# Designing an antibody against a YcfA-like protein

The binder covers a largely hydrophobic surface on the YcfA-like protein of Selenomonas artemidis. It runs from the methionine-rich N-terminus, across a helix bearing methionines and lysines, to an acidic tail that ends in isoleucine.

Target sequence: MWMKKSELIKLLKKYGCTLVREGGNHEIWANKDDERFSVSRTKKEVPMPVVMKILKQAGIKDAGDDSI

Starting antibody Fv: VH: QVQLQESGPGLVKPSETLSLTCTVSGGSVNSIFSSWGWIRQPPGKGLEWIGSIYQEEYPEYNPSLKSRVTISVDTSKNQFSLKMNSMTAADTAVYYCARGKWFFLEDRSGGVVAVFDYWGQGTLVTVSS VL: QSALTQPPSVSGAPGQRVAISCTGSSANIGADNPVHWYQQLPRTAPKLLIYGNSNRASGVPDRFSGSQSGTSASLVITGLQPEDEADYFCQSDFGPNRPAVFGTGTKVTVL

Backbone model:
């Protein structure tokens, strides 16, 4: 399962993340607390496991999103 | 606390389309860290994953069934649905809906898994003339 | 694709140890491809038992344990109880280009 990078960017912006700078292969983003994380610059689609890691690094949570 | 319940007809004629709905309570079909799946089990046989959907736009299907399966979400009713075309007797099975939860194994930069942690009770669908 | 291979049945007396194998290929079981296990009691829906090879789901007794080596996984039940009589299914984890695949299922009989 894959998500379009454009849709991932929309989610990141919706939750208050901002693009800080672009590098060769990666973009650097910051969440609302100015914590930095990277997103691949060159790929149009992102595997869902990678999407989930990025959303976690962005500090995004579901209500009741605890362990099983 | 999440609960899922299948609804739909228990009898389908050969060549017709199966339509099932799963109602979700105690959680949202728009959950960021959940997906919503359909699994079937022919009587006395094993489990077969049919497909899953993330939110409204990201379905994934079993390649052997992909040509005749559609999964969709109705956010306003907190439901997700299965349509399966061209039903045959081989499609007679108990149909389950389930929540696929994304979990982070102990390393935040490490493993991420998706597991079916809540299941509906199942509904038997018989394909018969 | 192909189902993961499990023995059709295993049996043991109460208090004994049984082991259930789950055999796949390098395409679906390995270091980056963990295995999950489900218990299906008679006439009920499957229930998550083990995830990520060896992590027990909430409420699962510690007599259930899982492991993975190479392209195979194993579920072990120690101190076998009558209520453990059920069907057990392994499942390969989803990947970018890998569908979810269930094992063929194993019936555990308590003698």
């Amino acid at each position: 399962m894959w998500m379009k990078k454009s849709e991932l960017i929309k989610l990141l912006k919706k939750y208050g993340c901002t693009l800080v700078r672009e590098g060769g292969n990666h973009e650097i983003w910051a969440n609302k607390d100015d914590e930095r994380f990277s997103v691949s610059r060159t790929k149009k689609e992102v595997p869902m496991p990678v999407v989930m890691k990025i959303l976690k690094q962005a500090g995004i949570k579901d209500a009741g999103d605890d362990s099983i | 606390q999440v609960q899922l319940q299948e609804s739909g007809p228990g009898l389908v004629k050969p060549s017709e389309t199966l339509s099932l709905t799963c109602t979700v309570s105690g959680g949202s079909v728009n959950s960021i860290f959940s997906s919503w799946g359909w699994i079937r089990q022919p009587p006395g046989k094993g489990l077969e994953w049919i497909g899953s959907i993330y939110q409204e736009e990201y379905p994934e299907y079993n390649p052997s069934l992909k040509s005749r399966v559609t999964i969709s979400v109705d956010t306003s009713k907190n439901q997700f649905s299965l349509k399966m075309n061209s039903m045959t007797a081989a499609d007679t099975a108990v149909y389950y809906c389930a929540r696929g939860k994304w979990f982070f194994l102990e390393d935040r930069s490490g493993g991420v898994v998706a597991v079916f942690d809540y299941w509906g009770q199942g509904t038997l669908v018989t394909v018969s003339s | 694709q192909s189902a993961l291979t499990q023995p059709p049945s295993v049996s043991g007396a109460p208090g004994q140890r049984v082991a259930i194998s789950c055999t796949g290929s390098s395409a679906n079981i390995g270091a980056d491809n963990p295995v999950h296990w489900y218990q299906q009691l008679p006439r009920t829906a499957p229930k998550l038992l083990i995830y990520g090879n060896s992590n027990r789901a909430s409420g699962v007794p510690d007599r259930f344990s899982g492991s993975q080596s190479g392209t195979s996984a194993s579920l072990v039940i120690t101190g076998l109880q009558p209520e453990d009589e059920a069907d057990y299914f392994c499942q390969s984890d989803f990947g970018p280009n890998r569908p979810a695949v269930f094992g063929t299922g194993t019936k555990v009989t308590v003698l």

Every structure and every effect on binding here is a computational judgment about a modelled interface, not a measurement. Binder residues carry H: for the heavy chain or L: for the light chain, and target residues have no prefix. Numbering is sequential along each chain and follows no antibody scheme. Each variant is built on the best design so far, the incumbent, and its swaps carry forward only if it takes that place.

## 1. H:F33→W and H:Y54→L

Problem: Hypothetically, would H:F33→W with H:Y54→L make this antibody worse at binding the target or better?

Solution: Worse, by prediction. In CDR-H1, tryptophan keeps the phenylalanine's contacts with M52, L55 and I60 and extends to K61 and D62, but the backbone hydrogen bond to D62 disappears. Nearby, H:S31 loses D62, and H:I32 trades Y15 and I60 for L11. In CDR-H2, leucine retains M1 and M48 but misses M3 and M52. One swap may crowd its site while the other underfills.

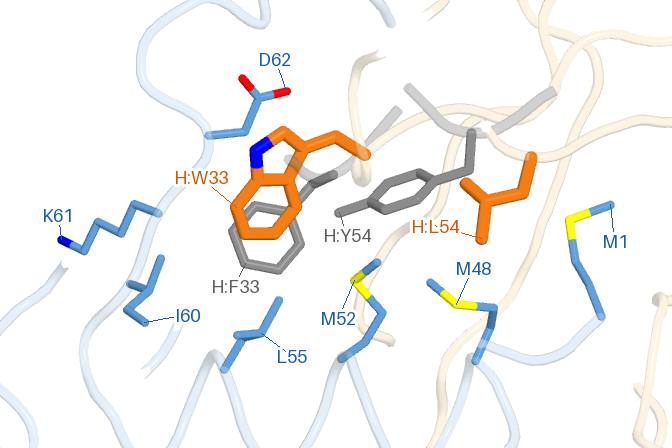
H:F33→W and H:Y54→L appear near M48, M52, I60 and D62, with old side chains gray, new ones orange and target residues blue. Dashes in these pictures mark polar contacts in a single prediction; the text goes by what most predictions agree on, which may be fewer bonds.

## 2. H:Y58→A and L:Y51→D

Problem: May I ask whether H:Y58→A with L:Y51→D is bad news for binding?

Solution: Yes, the prediction is very bad news. In the incumbent, H:Y58 of CDR-H2 lies against M1, M3 and E7, while framework residue L:Y51 meets I68. The variant cannot be placed reliably, so its contacts are unknown. Removing both rings probably strips hydrophobic cover from both ends of the target's chain.

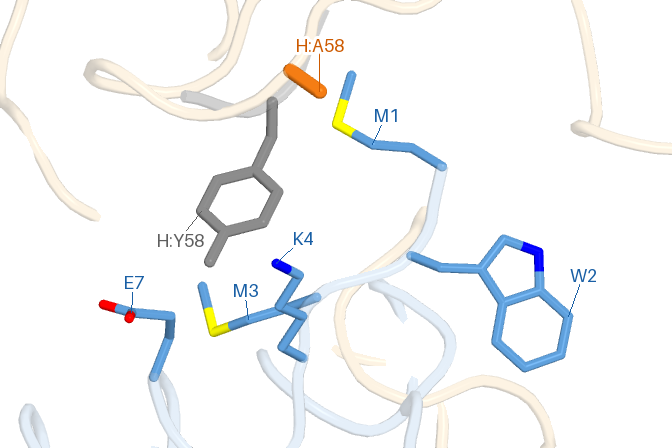
H:Y58→A is shown near M1, M3 and E7, with the variant overlaid on the incumbent's pose.

## 3. H:F103→L and H:G110→L

Problem: Were the binder to carry H:F103→L and H:G110→L, how would it fare relative to the incumbent?

Solution: Likely on par, so the incumbent stays. Within CDR-H3, H:L103 keeps the phenylalanine's contact with I68 but drops S67. Position H:110 gives up its backbone hydrogen bond to K53, and H:F104 also leaves that lysine. These contacts appear dispensable, unless the swaps offset each other.

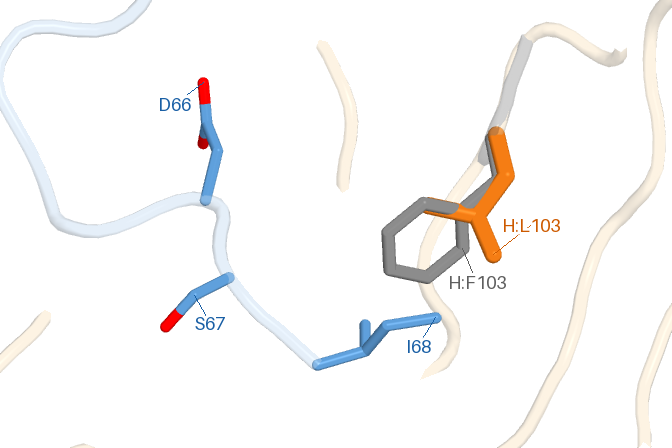
H:F103→L is shown beside D66, S67 and I68.

## 4. H:R108→D and H:V115→K

Problem: With H:R108→D and H:V115→K, is binding tightened or loosened?

Solution: Greatly loosened, by the look of the prediction. Both positions lie in CDR-H3, where H:R108 has no consistent partner and H:V115 only grazes I68. The variant yields no trustworthy complex, and the old contacts do not explain so large a loss. The new charges might disturb the loop's shape.

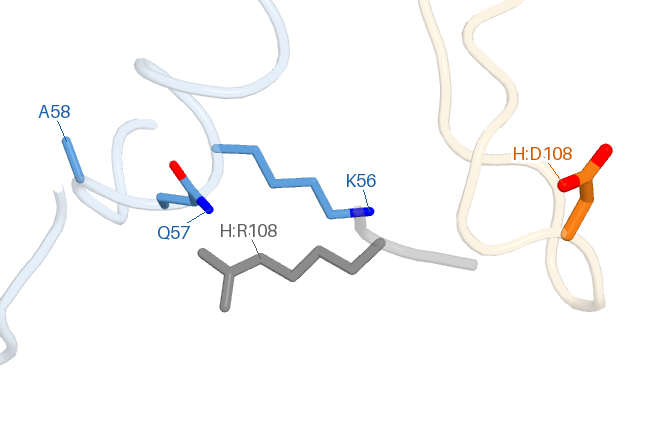
H:R108→D is shown with K56, Q57 and A58, with the variant superimposed on the incumbent's pose.

## 5. H:E57→K and L:A57→P

Problem: Excuse the basic question, but what do H:E57→K and L:A57→P do to affinity?

Solution: They raise predicted affinity, and this variant becomes the incumbent. In CDR-H2, H:E57 holds a negative charge near E7, whereas lysine forms a salt bridge with it. Position L:57, in CDR-L2, has no regular target partner before or after. Elsewhere, H:W102 gains M1 and H:F33 loses its backbone bond to D62. Turning repulsion into attraction is the plausible explanation, though neither swap is tested alone.

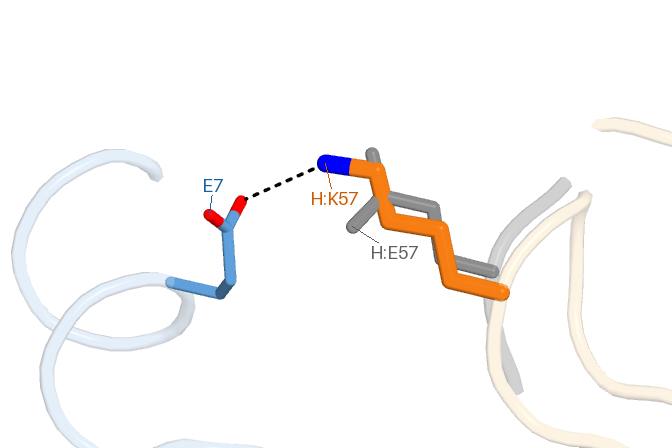
H:E57→K is shown beside E7.

## 6. H:E60→K and H:F104→Y

Problem: Would H:E60→K with H:F104→Y make binding worse or better?

Solution: Worse, as modelled. In CDR-H2, lysine still touches M1 but lacks the glutamate's hydrogen bond to its backbone. In CDR-H3, tyrosine keeps M52 and K56 and adds a hydrogen bond to the M52 backbone, but leaves K53. L:P96 and L:N97 also lose their hydrogen bonds to W2. A disturbed N-terminal network may outweigh new contacts, including those of H:Y58 with W2 and K4.

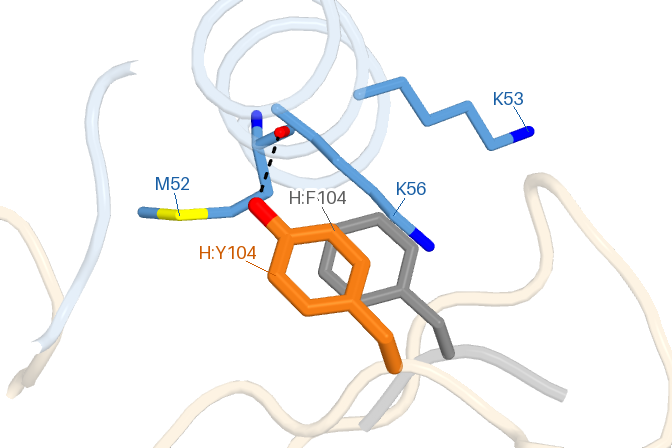
H:F104→Y is shown with M52, K53 and K56.

## 7. H:E60→W and L:N97→Y

Problem: If you don't mind my asking, is H:E60→W with L:N97→Y bad news for binding?

Solution: Yes, it is expected to be. Tryptophan rests on M1 without the glutamate's hydrogen bond, and in CDR-L3, tyrosine rests on W2 without the asparagine's. H:Y54 also loses M1. Aromatic bulk seems a poor substitute for the smaller polar groups around the target's N-terminus.

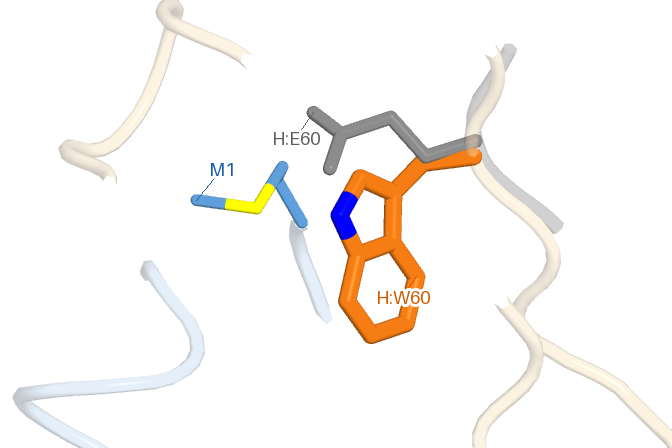
H:E60→W is shown beside M1.

## 8. H:F33→L and H:F104→K

Problem: Were the binder to carry H:F33→L and H:F104→K, how would it compare with the incumbent?

Solution: Likely far worse. The original rings share M52, with H:F33 also covering L55 and I60 through D62, and H:F104 lying along K53 and K56. No dependable binding geometry emerges for the variant. Leucine may underfill the hydrophobic patch, while lysine would bring positive charge toward the target's lysines.

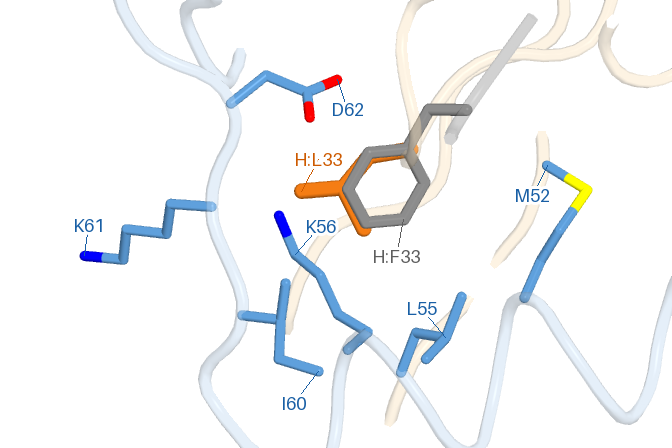
H:F33→L is shown with M52, L55, I60 and D62.

## 9. H:S34→E and H:V112→I

Problem: Do H:S34→E and H:V112→I tighten binding or loosen it?

Solution: They are predicted to loosen it sharply. In CDR-H1, serine's hydrogen bond to D65 gives way to a carboxylate near that acid. In CDR-H3, isoleucine keeps the valine's contact with P49 but exchanges K53 for M52. Backbone bonds from H:G110 to K53 and L:P96 to W2 also vanish. Repulsion from the tail is a reasonable suspect, though the larger isoleucine may contribute.

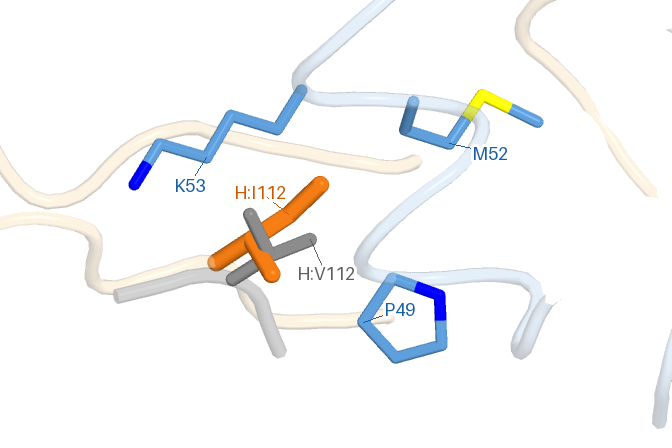
H:V112→I is shown with P49, M52 and K53.

## 10. H:Y54→I and H:Y58→F

Problem: Pardon a simple question, but what do H:Y54→I and H:Y58→F do to affinity?

Solution: They greatly reduce computed affinity. In the incumbent, H:Y54 nestles among M1, M3, M48 and M52, and H:Y58 meets M3. The variant's placement is too uncertain to read. Methionines fit well against aromatic faces, which isoleucine lacks, but losing the hydroxyl at H:58 could matter too.

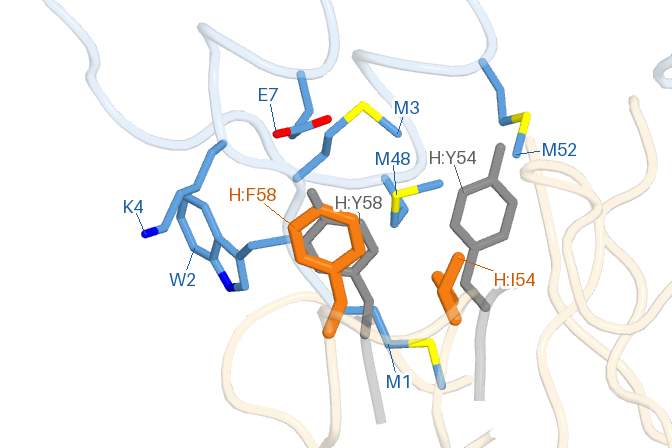
H:Y54→I and H:Y58→F are shown with M1, M3, E7, M48 and M52.

## 11. H:G27→S and H:Y54→N

Problem: Hypothetically, would H:G27→S with H:Y54→N make a worse binder or a better one?

Solution: A much worse one, by prediction. H:G27, in CDR-H1, merely brushes G64, whereas H:Y54 occupies the methionine cluster. Again the variant has no reliable placement. A small polar amide probably suits that greasy site poorly, and replacing glycine may also restrict CDR-H1.

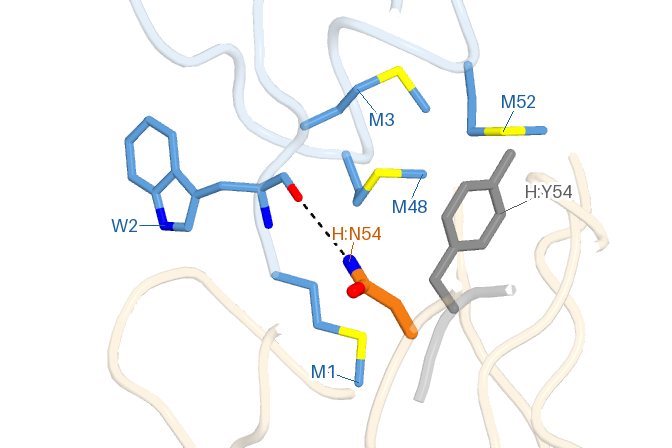
H:Y54→N is shown among M1, M3, M48 and M52.

## 12. H:E60→D and H:R99→T

Problem: May I ask whether H:E60→D with H:R99→T spells bad news for binding?

Solution: Yes, according to the prediction. Aspartate preserves the glutamate's contact and hydrogen bond with M1, although L:N97 loses its bond to W2. In CDR-H3, H:R99 forms a salt bridge with D65, and threonine offers nothing in its place. Both the lost positive charge and the shorter acid could contribute.

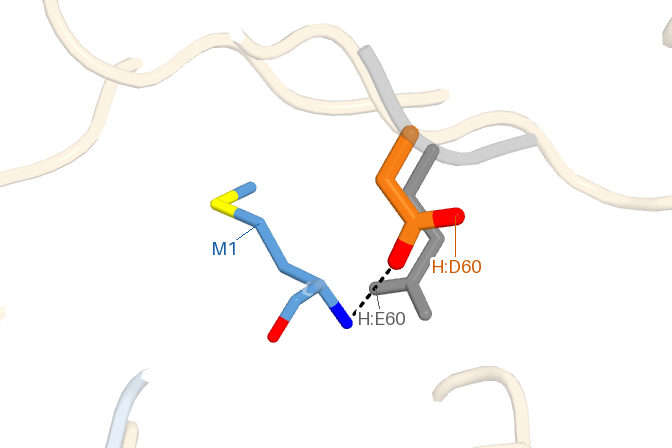
H:E60→D is shown beside M1.

## 13. H:Q55→R and H:F103→V

Problem: Carrying H:Q55→R and H:F103→V, how would the binder fare relative to the incumbent?

Solution: Likely better, and this variant takes over. H:F103 no longer engages the target consistently in the outgoing incumbent, whereas valine settles against I68. H:F33 regains its backbone bond to D62, and H:K101 bonds to the D66 backbone. In CDR-H2, arginine replaces an unengaged glutamine and approaches the positive K14, which does not explain a gain. The smaller valine may let the tail sit more comfortably, but its effect is not isolated.

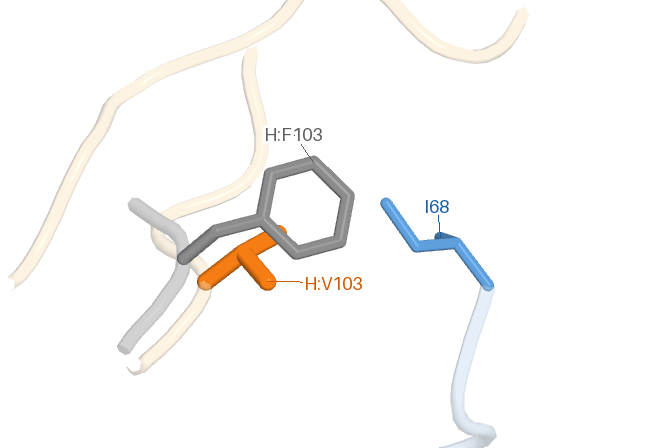
H:F103→V is shown beside I68.

## 14. H:P59→T and H:W102→Y

Problem: With H:P59→T and H:W102→Y, is binding tightened or loosened?

Solution: Tightened, as modelled, making this the new incumbent. In CDR-H2, threonine skims M1 just as proline does. In CDR-H3, tyrosine covers M48 and M52 as tryptophan does, while H:Y54 loses M1. The contacts do not account for the improvement, which might reflect ring fit or loop shape.

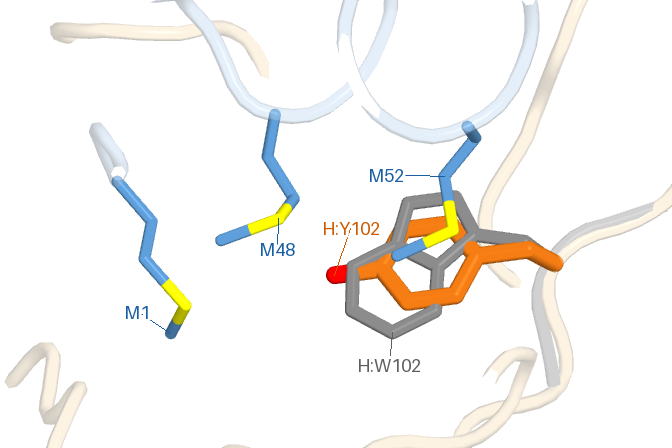
H:W102→Y is shown with M1, M48 and M52.

## 15. L:P57→A and L:N97→D

Problem: Forgive the basic question, but what do L:P57→A and L:N97→D do to affinity?

Solution: They leave predicted affinity about the same, so the incumbent stays. Aspartate keeps the asparagine's contact and hydrogen bond with W2. L:P57 now leans on I68, which alanine hardly reaches, but H:D117 picks up that contact. Tolerance of this reversal hints that H:E57→K matters more in variant 5.

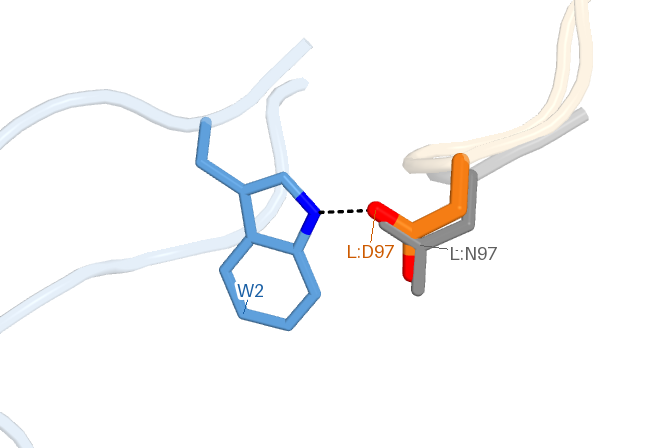
L:N97→D is shown beside W2.

## 16. H:S31→D and H:Y54→H

Problem: Would H:S31→D with H:Y54→H make binding worse or better?

Solution: Far worse, by prediction. In CDR-H1, serine's hydrogen bond to D62 becomes an encounter between negative charges. H:I32 loses L55, I60 and its backbone bond to D62, although H:K101 gains a salt bridge to that acid. Histidine keeps M48 and M52 but trades M3 for M1. Repulsion may displace CDR-H1, and the more polar ring may suit the methionines less well.

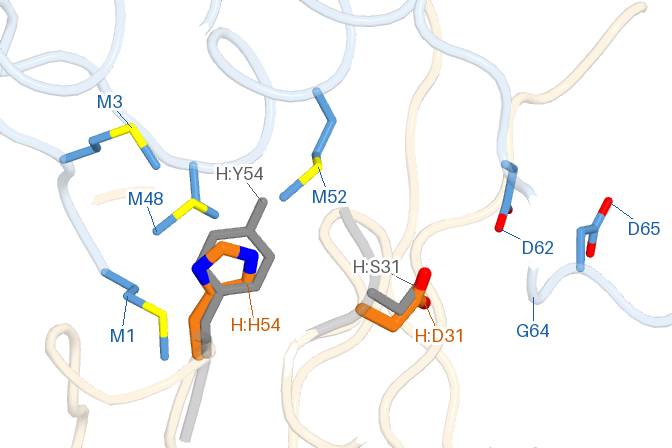
H:S31→D and H:Y54→H are shown with M3, M48, M52, D62 and D65.

## What this target wants

The best design is variant 14, predicted to bind far better than the start. It carries H:Q55→R, H:E57→K, H:P59→T, H:W102→Y, H:F103→V and L:A57→P.

Final sequences: VH: QVQLQESGPGLVKPSETLSLTCTVSGGSVNSIFSSWGWIRQPPGKGLEWIGSIYREKYTEYNPSLKSRVTISVDTSKNQFSLKMNSMTAADTAVYYCARGKYVFLEDRSGGVVAVFDYWGQGTLVTVSS VL: QSALTQPPSVSGAPGQRVAISCTGSSANIGADNPVHWYQQLPRTAPKLLIYGNSNRPSGVPDRFSGSQSGTSASLVITGLQPEDEADYFCQSDFGPNRPAVFGTGTKVTVL

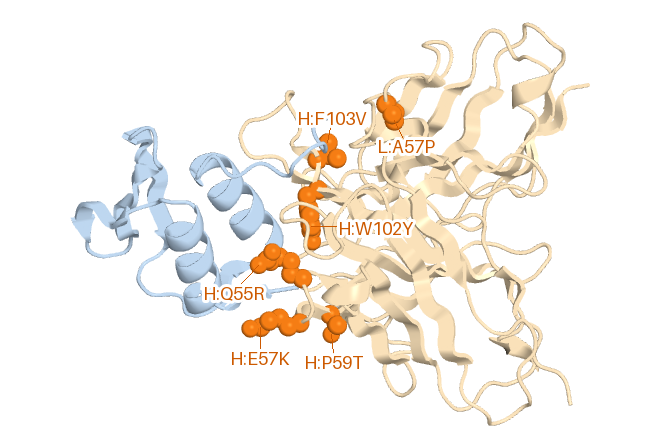
The final complex shows the target in pale blue and the binder in pale orange, with side chains that differ from the start as orange spheres.

Because all swaps come in pairs, preferences at single positions are inferences. The predictions favor an aromatic core around M52: phenylalanine at H:33 and H:104, and tyrosine at H:54 and H:102. At the N-terminus, they favor H:Y58 and H:E60 against M1, L:P96 bonding through its backbone, and a small hydrogen-bonding residue at L:97 beside W2.

Near the target's acids, they favor positive charges or small hydrogen-bond donors: H:K57 for E7, H:S31 for D62, and H:S34, H:R99 and H:K101 around D65. A compact hydrophobic residue at H:103 suffices for I68, alongside L:L48 and L:Y51.

The predictions argue against acids at H:31 or H:34, replacing H:F33, H:Y54, H:Y58, H:E60 or H:F104, and assuming that CDR-H3 residues with little target contact can change charge freely.